Reshaping a nanobody against a Streptomyces nuclear transport factor 2 family protein

A helical leucine stood out at this site, a hydrophobic side chain directly following an arginine and an aspartate in a loop. It belonged to the target, a nuclear transport factor 2 family protein from Streptomyces. Every structure and outcome here came from computation, and no affinity was measured.

The target sequence was: MATADRFRAAVDNRDLAALDDLFTDDIRFYSPVKFAPFEGKPLVLGLFGVLLRTFEDFRYIGEYTGAAQTSGDGASAPSAVLLFRARAGGRDIHGIDLLHFDDDGRIKEFTVMVRPQSAVQALGEAVRSGLVADGLLPASADR

The starting nanobody was: QVQLQESGGGLVQPGGSLRLSCAASGTILRIDSMGWYRQAPGKERELVASILVPRYLNYAESVEGRFTISRDNVKNTLYLQMNSLKPEDTAMYYCRDILYDSWGQGTQVTVSS

Predicted complex (target, then binder):
């Protein structure tokens, strides 16, 4: 089963253990709200714990596959783009997940892009609040 | 969807130990990401310890080295071993299913001489 299929199944089941198997230890997660990535599997798994409960009515609606340069070192890697629709913070969301795979087929980069701007802001606030609630971000980091 | 029931709280002297249990039941058969939280009177609820996946544990700085979170997947039970208890550990302790944001009703821990 292709990694993208396994990833979608893990999301559908809120299965963080399956995501742990699919992510590289040094995974980078690029959010739609800040340029610098979240780095490392423990933090990225915690971020998915928040994301999976934050999105409502989440569904994937399409997939493209190919190869693209990574954001980290610019090397060409196998990739997939997963199109999704959801709601968060009272806003409708159009989104894409760009996945880059390593030689073993694990996800090494995960990039999320979201529209419109007001939904990006609402999602960013909801995710930050969730990270604070889960003990993954101190409340003082809100400043 | 998941029902959570805490037990094991009580009154203990400073320096003592308690072991909290959280039994999970309900129609969802997977409890993969769980945590313990506590709330002292007049304070906000705070994280004590959590398991996101079996190999990634997280502890509040105030309890690290004294408390140990663990899980028995056969019994669907989450545990919190609390050693070297201090008066500031006095609180209602809650079990949480993180992915579904479900909470138990809590068990009181009181550390007093």
């Amino acid at each position: 089963m292709a990694t993208a299929d396994r990833f979608r199944a893990a999301v559908d089941n809120r299965d963080l253990a399956a995501l742990d198997d699919l992510f590289t230890d040094d995974i980078r997660f690029y959010s739609p709200v800040k340029f610098a990535p979240f780095e490392g599997k423990p933090l990225v798994l915690g971020l998915f714990g928040v994301l999976l409960r934050t999105f409502e009515d989440f569904r994937y609606i399409g997939e493209y596959t190919g190869a693209a340069q990574t954001s980290g070192d610019g090397a060409s890697a196998p990739s997939a783009v997963l199109l999704f629709r959801a709601r968060a913070g009272g806003r409708d969301i159009h989104g894409i997940d760009l996945l880059h795979f390593d030689d073993d087929g694990r996800i090494k980069e995960f990039t999320v892009m979201v529209r419109p701007q007001s939904a990006v802001q609402a999602l960013g606030e909801a995710v930050r609040s969730g990270l604070v609630a889960d003990g993954l971000l101190p409340a003082s980091a809100d400043r | 969807q998941v029902q959570l029931q805490e037990s094991g709280g009580g009154l203990v002297q400073p320096g003592g130990s308690l072991r909290l249990s959280c039994a999970a039941s309900g129609t969802i058969l997977r409890i993969d990401s769980m945590g313990w939280y506590r709330q002292a009177p007049g304070k906000e609820r705070e994280l004590v310890a959590s398991i996101l996946v079996p190999r990634y544990l997280n502890y509040a700085e105030s309890v690290e080295g004294r408390f140990t979170i663990s899980r028995d997947n056969v019994k669907n039970t989450l545990y919190l071993q609390m050693n070297s208890l201090k008066p500031e550990d006095t609180a209602m302790y809650y079990c949480r299913d993180i992915l579904y944001d479900s909470w138990g009703q809590g068990t009181q821990v009181t550390v007093s001489s």

Numbering runs sequentially along each chain and follows no antibody scheme. In the starting model, that leucine, target Leu16, met binder Leu52 and Val53 from CDR2 and Leu99 from CDR3. Binder Arg30 formed a salt bridge with target Asp15, binder Arg55 with target Asp20 and Asp25, and binder Arg96 with target Asp134. Binder Tyr56 lay against target Lys41, Pro42 and Leu45. Each candidate was built from the best design so far, the template, and compared with it.

The first candidate combined p.Ile28Gly, p.Ile98Ala and p.Leu99Ile, which together enhanced predicted affinity. In CDR3, Ile98 had only grazed target Arg53 and Asp134, whereas Ala98 made a backbone hydrogen bond to Arg53. Ile99 kept the leucine's contacts with target Arg14 and Leu16 but lost Gly49, and position 28 in CDR1 had no steady contact either way. The smaller alanine may have let the backbone approach, though no swap was tested alone. All three were carried forward.

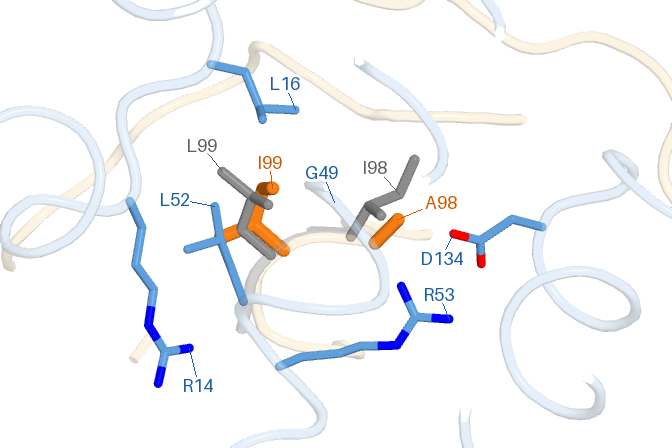
The p.Leu99Ile and p.Ile98Ala swaps near target Arg14, Leu16, Arg53 and Asp134, with old side chains gray, new ones orange and target residues blue. Only one of the repeated predictions is pictured each time, with dashes for its possible hydrogen bonds; only those that persist from model to model count as bonds in the text.

With p.Asp32Asn, p.Tyr56Ala and p.Arg96Asn, the prediction was for a far worse binder, and the template stood. No reliable pose emerged, so only the old contacts could be read. Removing the like charges of binder Asp32 near target Asp15 and binder Arg96 near target Arg53 might have helped, but the swaps also removed the tyrosine ring and the salt bridge partner of target Asp134.

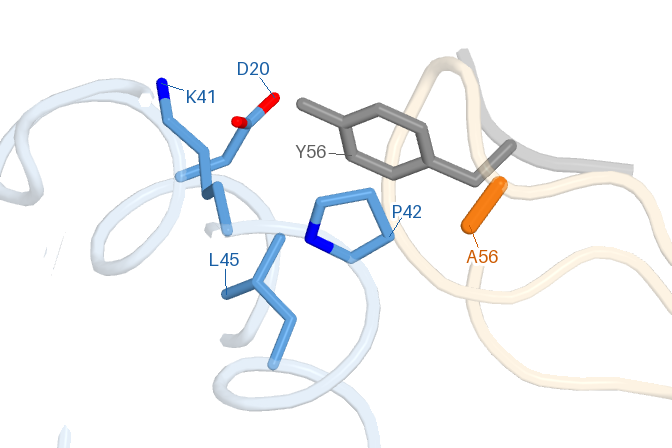
The p.Tyr56Ala swap, laid onto the template's pose, near target Lys41, Pro42 and Leu45.

Computationally, the candidate carrying p.Leu52Phe, p.Arg96Asn and p.Ile99Phe bound far less favorably than the template. It could not be placed with confidence. Binder Leu52 had rested on target Leu45 and Gly46, and binder Ile99 on target Arg14 and Leu16. Two rigid rings may have crowded that surface, although losing the bridge to target Asp134 could equally have been responsible.

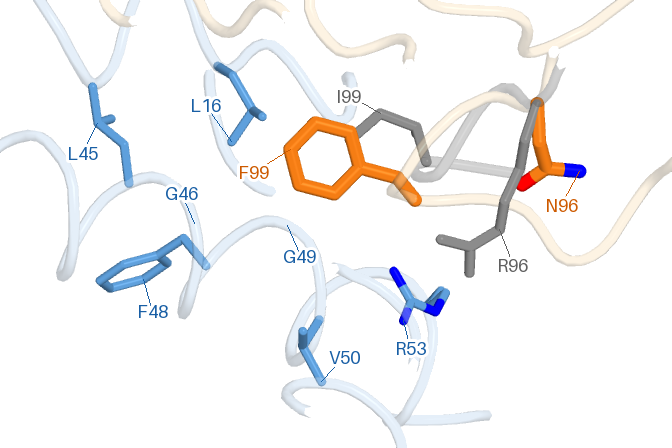
The p.Ile99Phe and p.Arg96Asn swaps, laid onto the template's pose, near target Leu16, Gly49 and Arg53.

Predicted binding under p.Arg30Tyr, p.Val53Arg and p.Ile99Trp was severely impaired. Again the pose was uncertain. Arg30 in CDR1 had paired with target Asp15 and hydrogen bonded to the backbone of Asn13, and tyrosine could not supply its charge. The other swaps put a long cation and a bulky indole where compact aliphatic side chains had covered target Leu16.

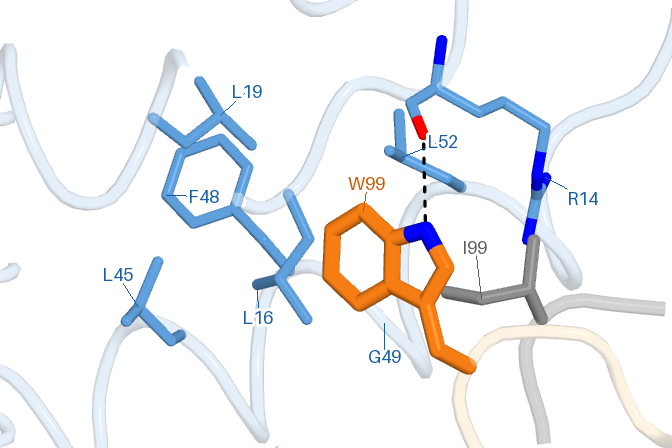
The p.Ile99Trp swap near target Arg14, Leu16, Leu45 and Phe48.

The swaps p.Asp32Glu, p.Arg55Thr and p.Tyr56Phe greatly reduced predicted affinity and left no trustworthy pose. Two were conservative, lengthening an acid already close to target Asp15 and taking the hydroxyl off the ring beside target Pro42. Threonine, however, could not replace the arginine's salt bridges to target Asp20 and Asp25, which was plausibly part of the cost.

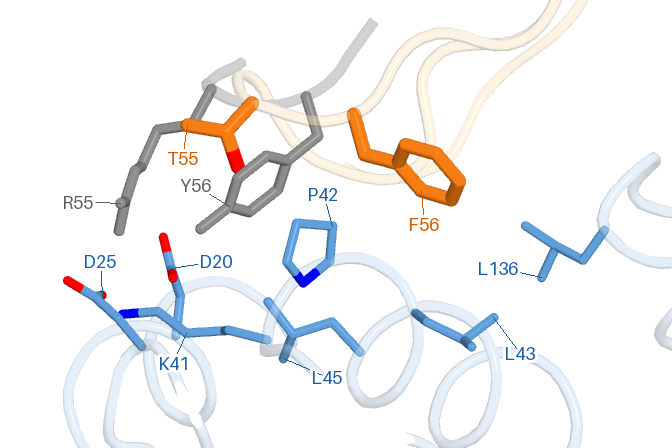
The p.Tyr56Phe and p.Arg55Thr swaps near target Asp20, Asp25, Lys41 and Pro42.

Pairing p.Arg30Val with p.Tyr100Ile gave what was predicted to be a much worse binder. Valine gave up the arginine's hold on target Asn13 and Asp15 and merely brushed Arg14. In CDR3, Tyr100 had leaned on that same Arg14, which isoleucine hardly reached. Both shorter side chains thus seemed to loosen the grip on one target loop.

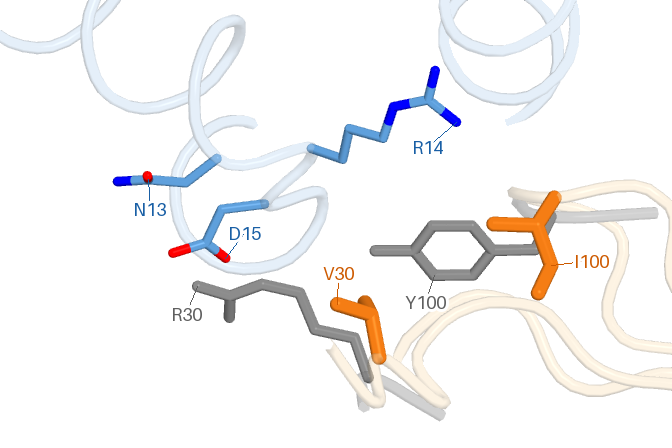
The p.Arg30Val and p.Tyr100Ile swaps beside target Asn13, Arg14 and Asp15.

In the computation, the candidate carrying only p.Val53Leu bound more favorably than the template. This CDR2 valine had touched target Leu16 and Ala17, and leucine kept both while extending to Asp20. The extra packing along the helix probably accounted for the gain, which came even though binder Arg55 lost its bridge to target Asp25. This became the template.

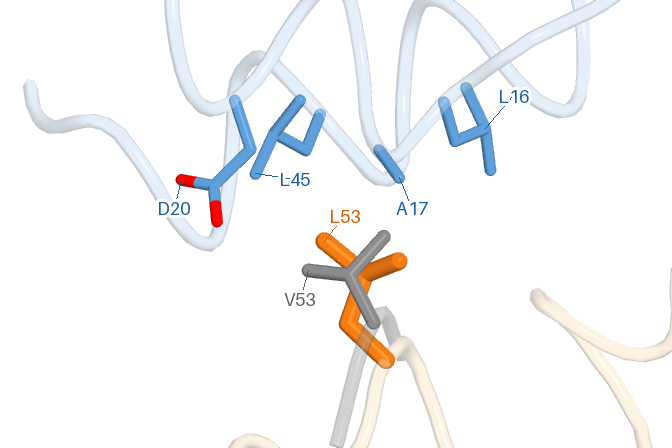
The p.Val53Leu swap near target Leu16, Ala17 and Asp20.

Under p.Asp32Asn and p.Tyr56Ile, modelled binding was badly impaired. Asn32 in CDR1 still lay against target Leu16 and no longer set a negative charge beside Asp15. Ile56 kept target Pro42 but lost Leu45, and binder Asp101 came away from target Arg53. The tyrosine ring may have spanned the helix in a way that a branched side chain could not, though the two swaps were not separated.

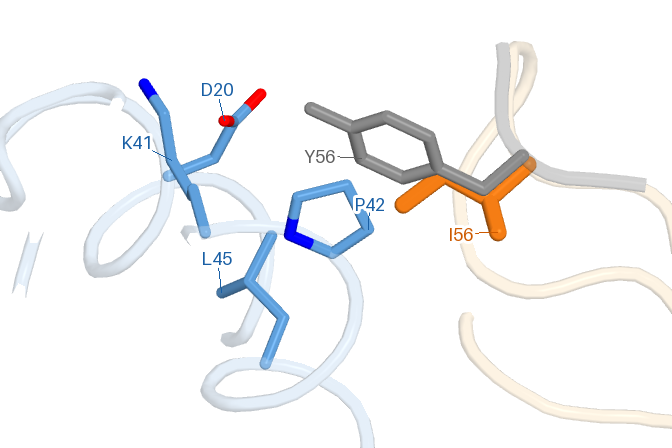
The p.Tyr56Ile swap near target Asp20, Pro42 and Leu45.

Together, p.Arg30Thr and p.Arg96Asn sharply reduced expected affinity, and no dependable pose was found. The template's arginines had bridged to target Asp15 and Asp134, on separate parts of the site. Short, neutral side chains could make neither pairing, so the binder presumably lost two anchors at once.

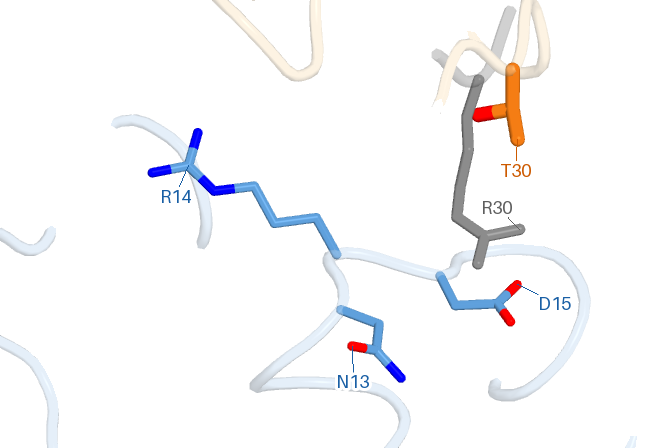
The p.Arg30Thr swap beside target Asn13, Arg14 and Asp15.

The single swap p.Ile31Leu yielded a better predicted binder and was kept. Neither side chain at this CDR1 position touched the target steadily, but neighboring Asp32 gained a hydrogen bond to the backbone of target Leu16. The effect therefore looked indirect, perhaps a small shift of the loop once the beta branch was gone.

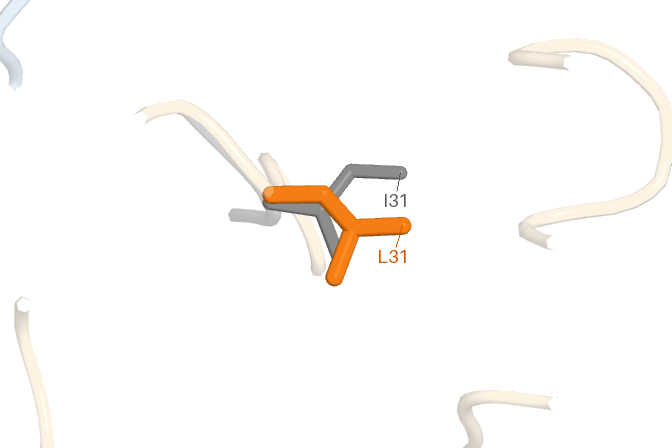
The p.Ile31Leu swap, with no target residue close enough to be drawn.

The candidate with p.Arg30Lys and p.Ser50Asp was computed to bind far less favorably than the template. Lysine still touched target Asp15 but lost the salt bridge despite keeping the charge. Ser50 in CDR2 had made no steady contact, while aspartate just reached target Asp134. Bringing those acids together may have added to the penalty.

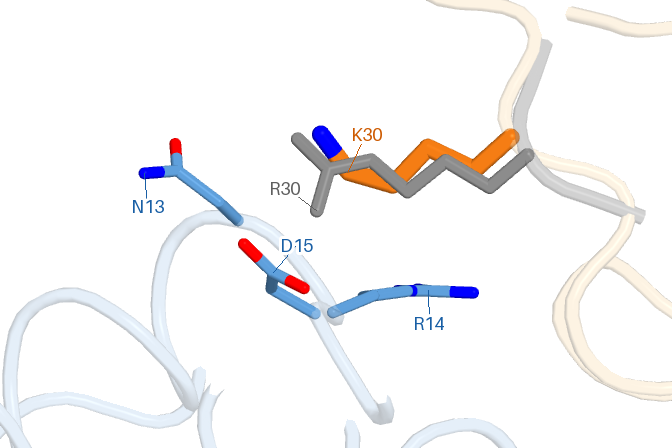
The p.Arg30Lys swap beside target Asn13, Arg14 and Asp15.

Predicted binding improved under p.Leu52Ile and p.Pro54Gly, both in CDR2. Their own contacts did not explain it: position 52 traded packing on target Leu45 for glancing contacts with Leu16, Pro42, Leu45 and Gly46, and position 54 had no steady contact before or after. Nearby, however, binder Tyr56 gained a hydrogen bond to target Asp20, and binder Asn58 one to the backbone of target Gly135. Glycine may have freed the loop to settle differently. Both swaps entered the template.

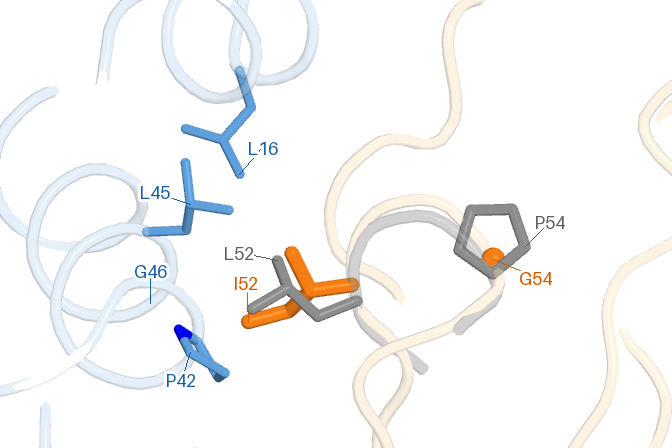
The p.Leu52Ile and p.Pro54Gly swaps with target Leu16, Pro42, Leu45 and Gly46.

The p.Arg30Lys and p.Arg55Asn swaps greatly lowered predicted affinity. This time Lys30 kept the template's bridge to target Asp15 and its hydrogen bond to the Asn13 backbone, losing only the packing on Asp15. Asn55 lost the bridge to target Asp20 and found nothing in its place, which made it the likelier cause, though an unproven one.

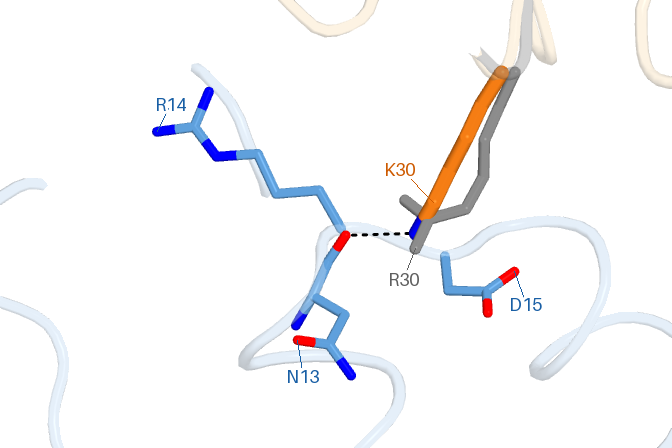
The p.Arg30Lys swap with target Asn13, Arg14 and Asp15.

With p.Leu53Val and p.Arg55Lys, the prediction was for a better binder, and both swaps were carried forward. The restored valine now reached target Leu16, Ala17 and Asp20, as leucine had, so extra length was apparently no longer needed in the altered loop. Lys55 preserved the bridge to target Asp20. Binder Asp32 gained a hydrogen bond to the backbone of target Ala17 and binder Tyr56 settled against target Asp20, while hydrogen bonds from binder Arg30 and Ile99 to the target loop disappeared.

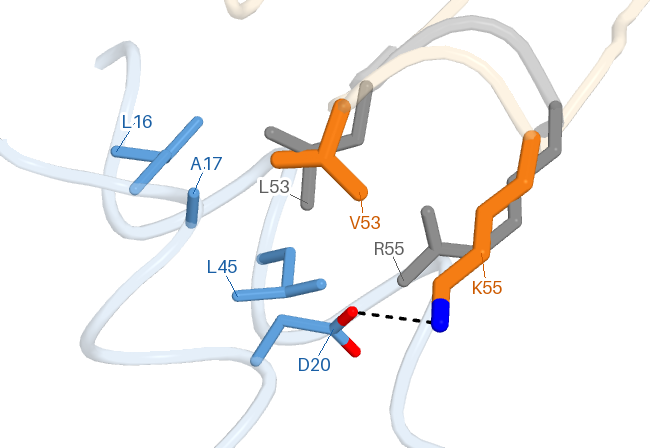
The p.Leu53Val and p.Arg55Lys swaps near target Leu16, Ala17 and Asp20.

Computationally, the candidate carrying p.Ile99Tyr bound less favorably than the template. Isoleucine had fitted against target Arg14, Leu16 and Gly49. Tyrosine hydrogen bonded to Arg14 and reached target Arg53, but left Leu16 and Gly49. Despite some gains elsewhere, binder Asp32 lost its bonds to the target backbone, suggesting that the larger ring disturbed the seating of CDR1.

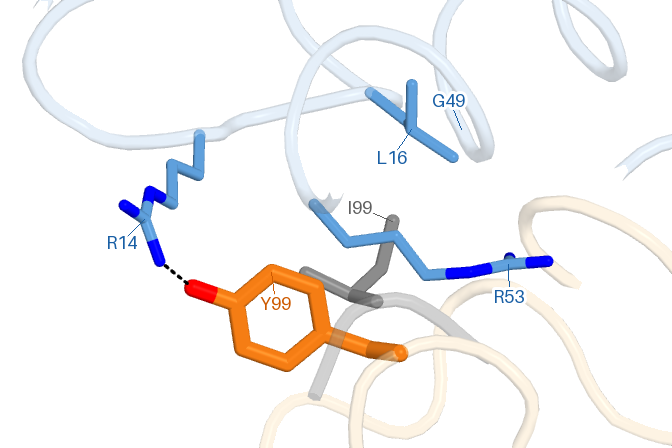
The p.Ile99Tyr swap among target Arg14, Leu16, Gly49 and Arg53.

Modelled binding under p.Ile52Tyr and p.Ile99Thr was heavily impaired. Tyr52 exchanged target Leu45 for Gly46 and Leu136. Thr99 kept target Arg14 and made a backbone hydrogen bond to it, but lost Leu16 and Gly49, perhaps being too small and polar. Binder Asp32 again lost its hydrogen bonds, and binder Tyr100 slipped off target Arg14.

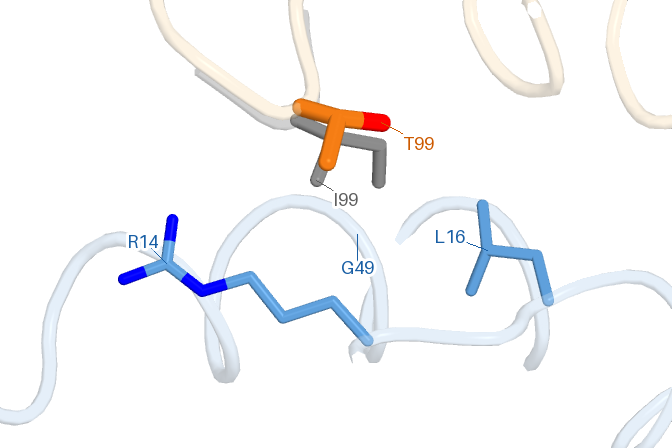
The p.Ile99Thr swap near target Arg14, Leu16 and Gly49.

The p.Arg30Asn and p.Arg96His swaps strongly reduced predicted affinity. Asn30 found the backbone of target Arg14 but gave up the bridge to Asp15. His96 only skimmed target Arg53 and Asp134, where arginine had bridged to Asp134 and hydrogen bonded to the Ala133 backbone. Both replacements probably lacked the necessary reach and charge.

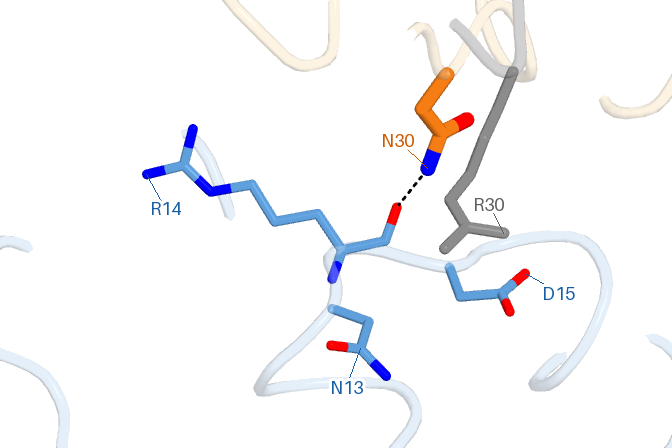
The p.Arg30Asn swap beside target Asn13, Arg14 and Asp15.

The best design overall was the template produced by p.Leu53Val and p.Arg55Lys. It was predicted to bind far better than the starting nanobody, with a confidently modelled interface. With position 53 back at valine, it differed from the start by p.Ile28Gly, p.Ile31Leu, p.Leu52Ile, p.Pro54Gly, p.Arg55Lys, p.Ile98Ala and p.Leu99Ile.

Its sequence was: QVQLQESGGGLVQPGGSLRLSCAASGTGLRLDSMGWYRQAPGKERELVASIIVGKYLNYAESVEGRFTISRDNVKNTLYLQMNSLKPEDTAMYYCRDAIYDSWGQGTQVTVSS

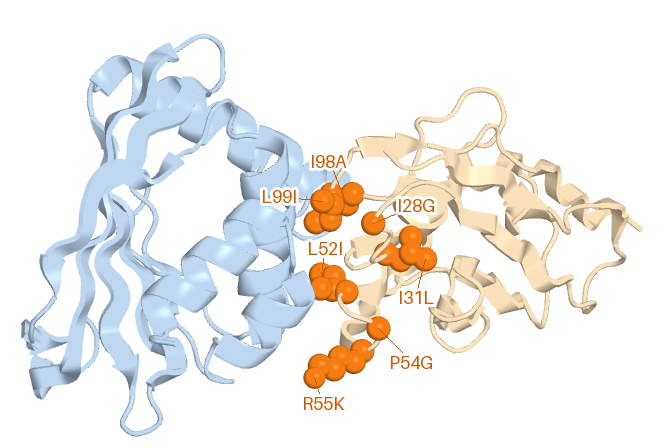
The final complex, with the target pale blue, the binder pale orange and side chains that differ from the start as orange spheres.

The predictions favored compact aliphatic side chains at binder positions 52, 53 and 99, covering target Leu16 and Leu45. Around them they favored long cations: Arg30 for target Asp15, lysine or arginine at 55 for target Asp20, and Arg96 for target Asp134. The best design also kept binder Tyr56 across target Asp20, Pro42 and Leu45, binder Tyr100 on target Arg14, and binder Asp32, which bonded to the helix backbone despite the like charge nearby. Leucine at 31, glycine at 54 and alanine at 98 accompanied new hydrogen bonds, probably through loop shape. The predictions disfavored aromatics at 52 or 99, neutral replacements for the three cations, and loss of either tyrosine, although of those changes only tyrosine at 99 was tested on its own.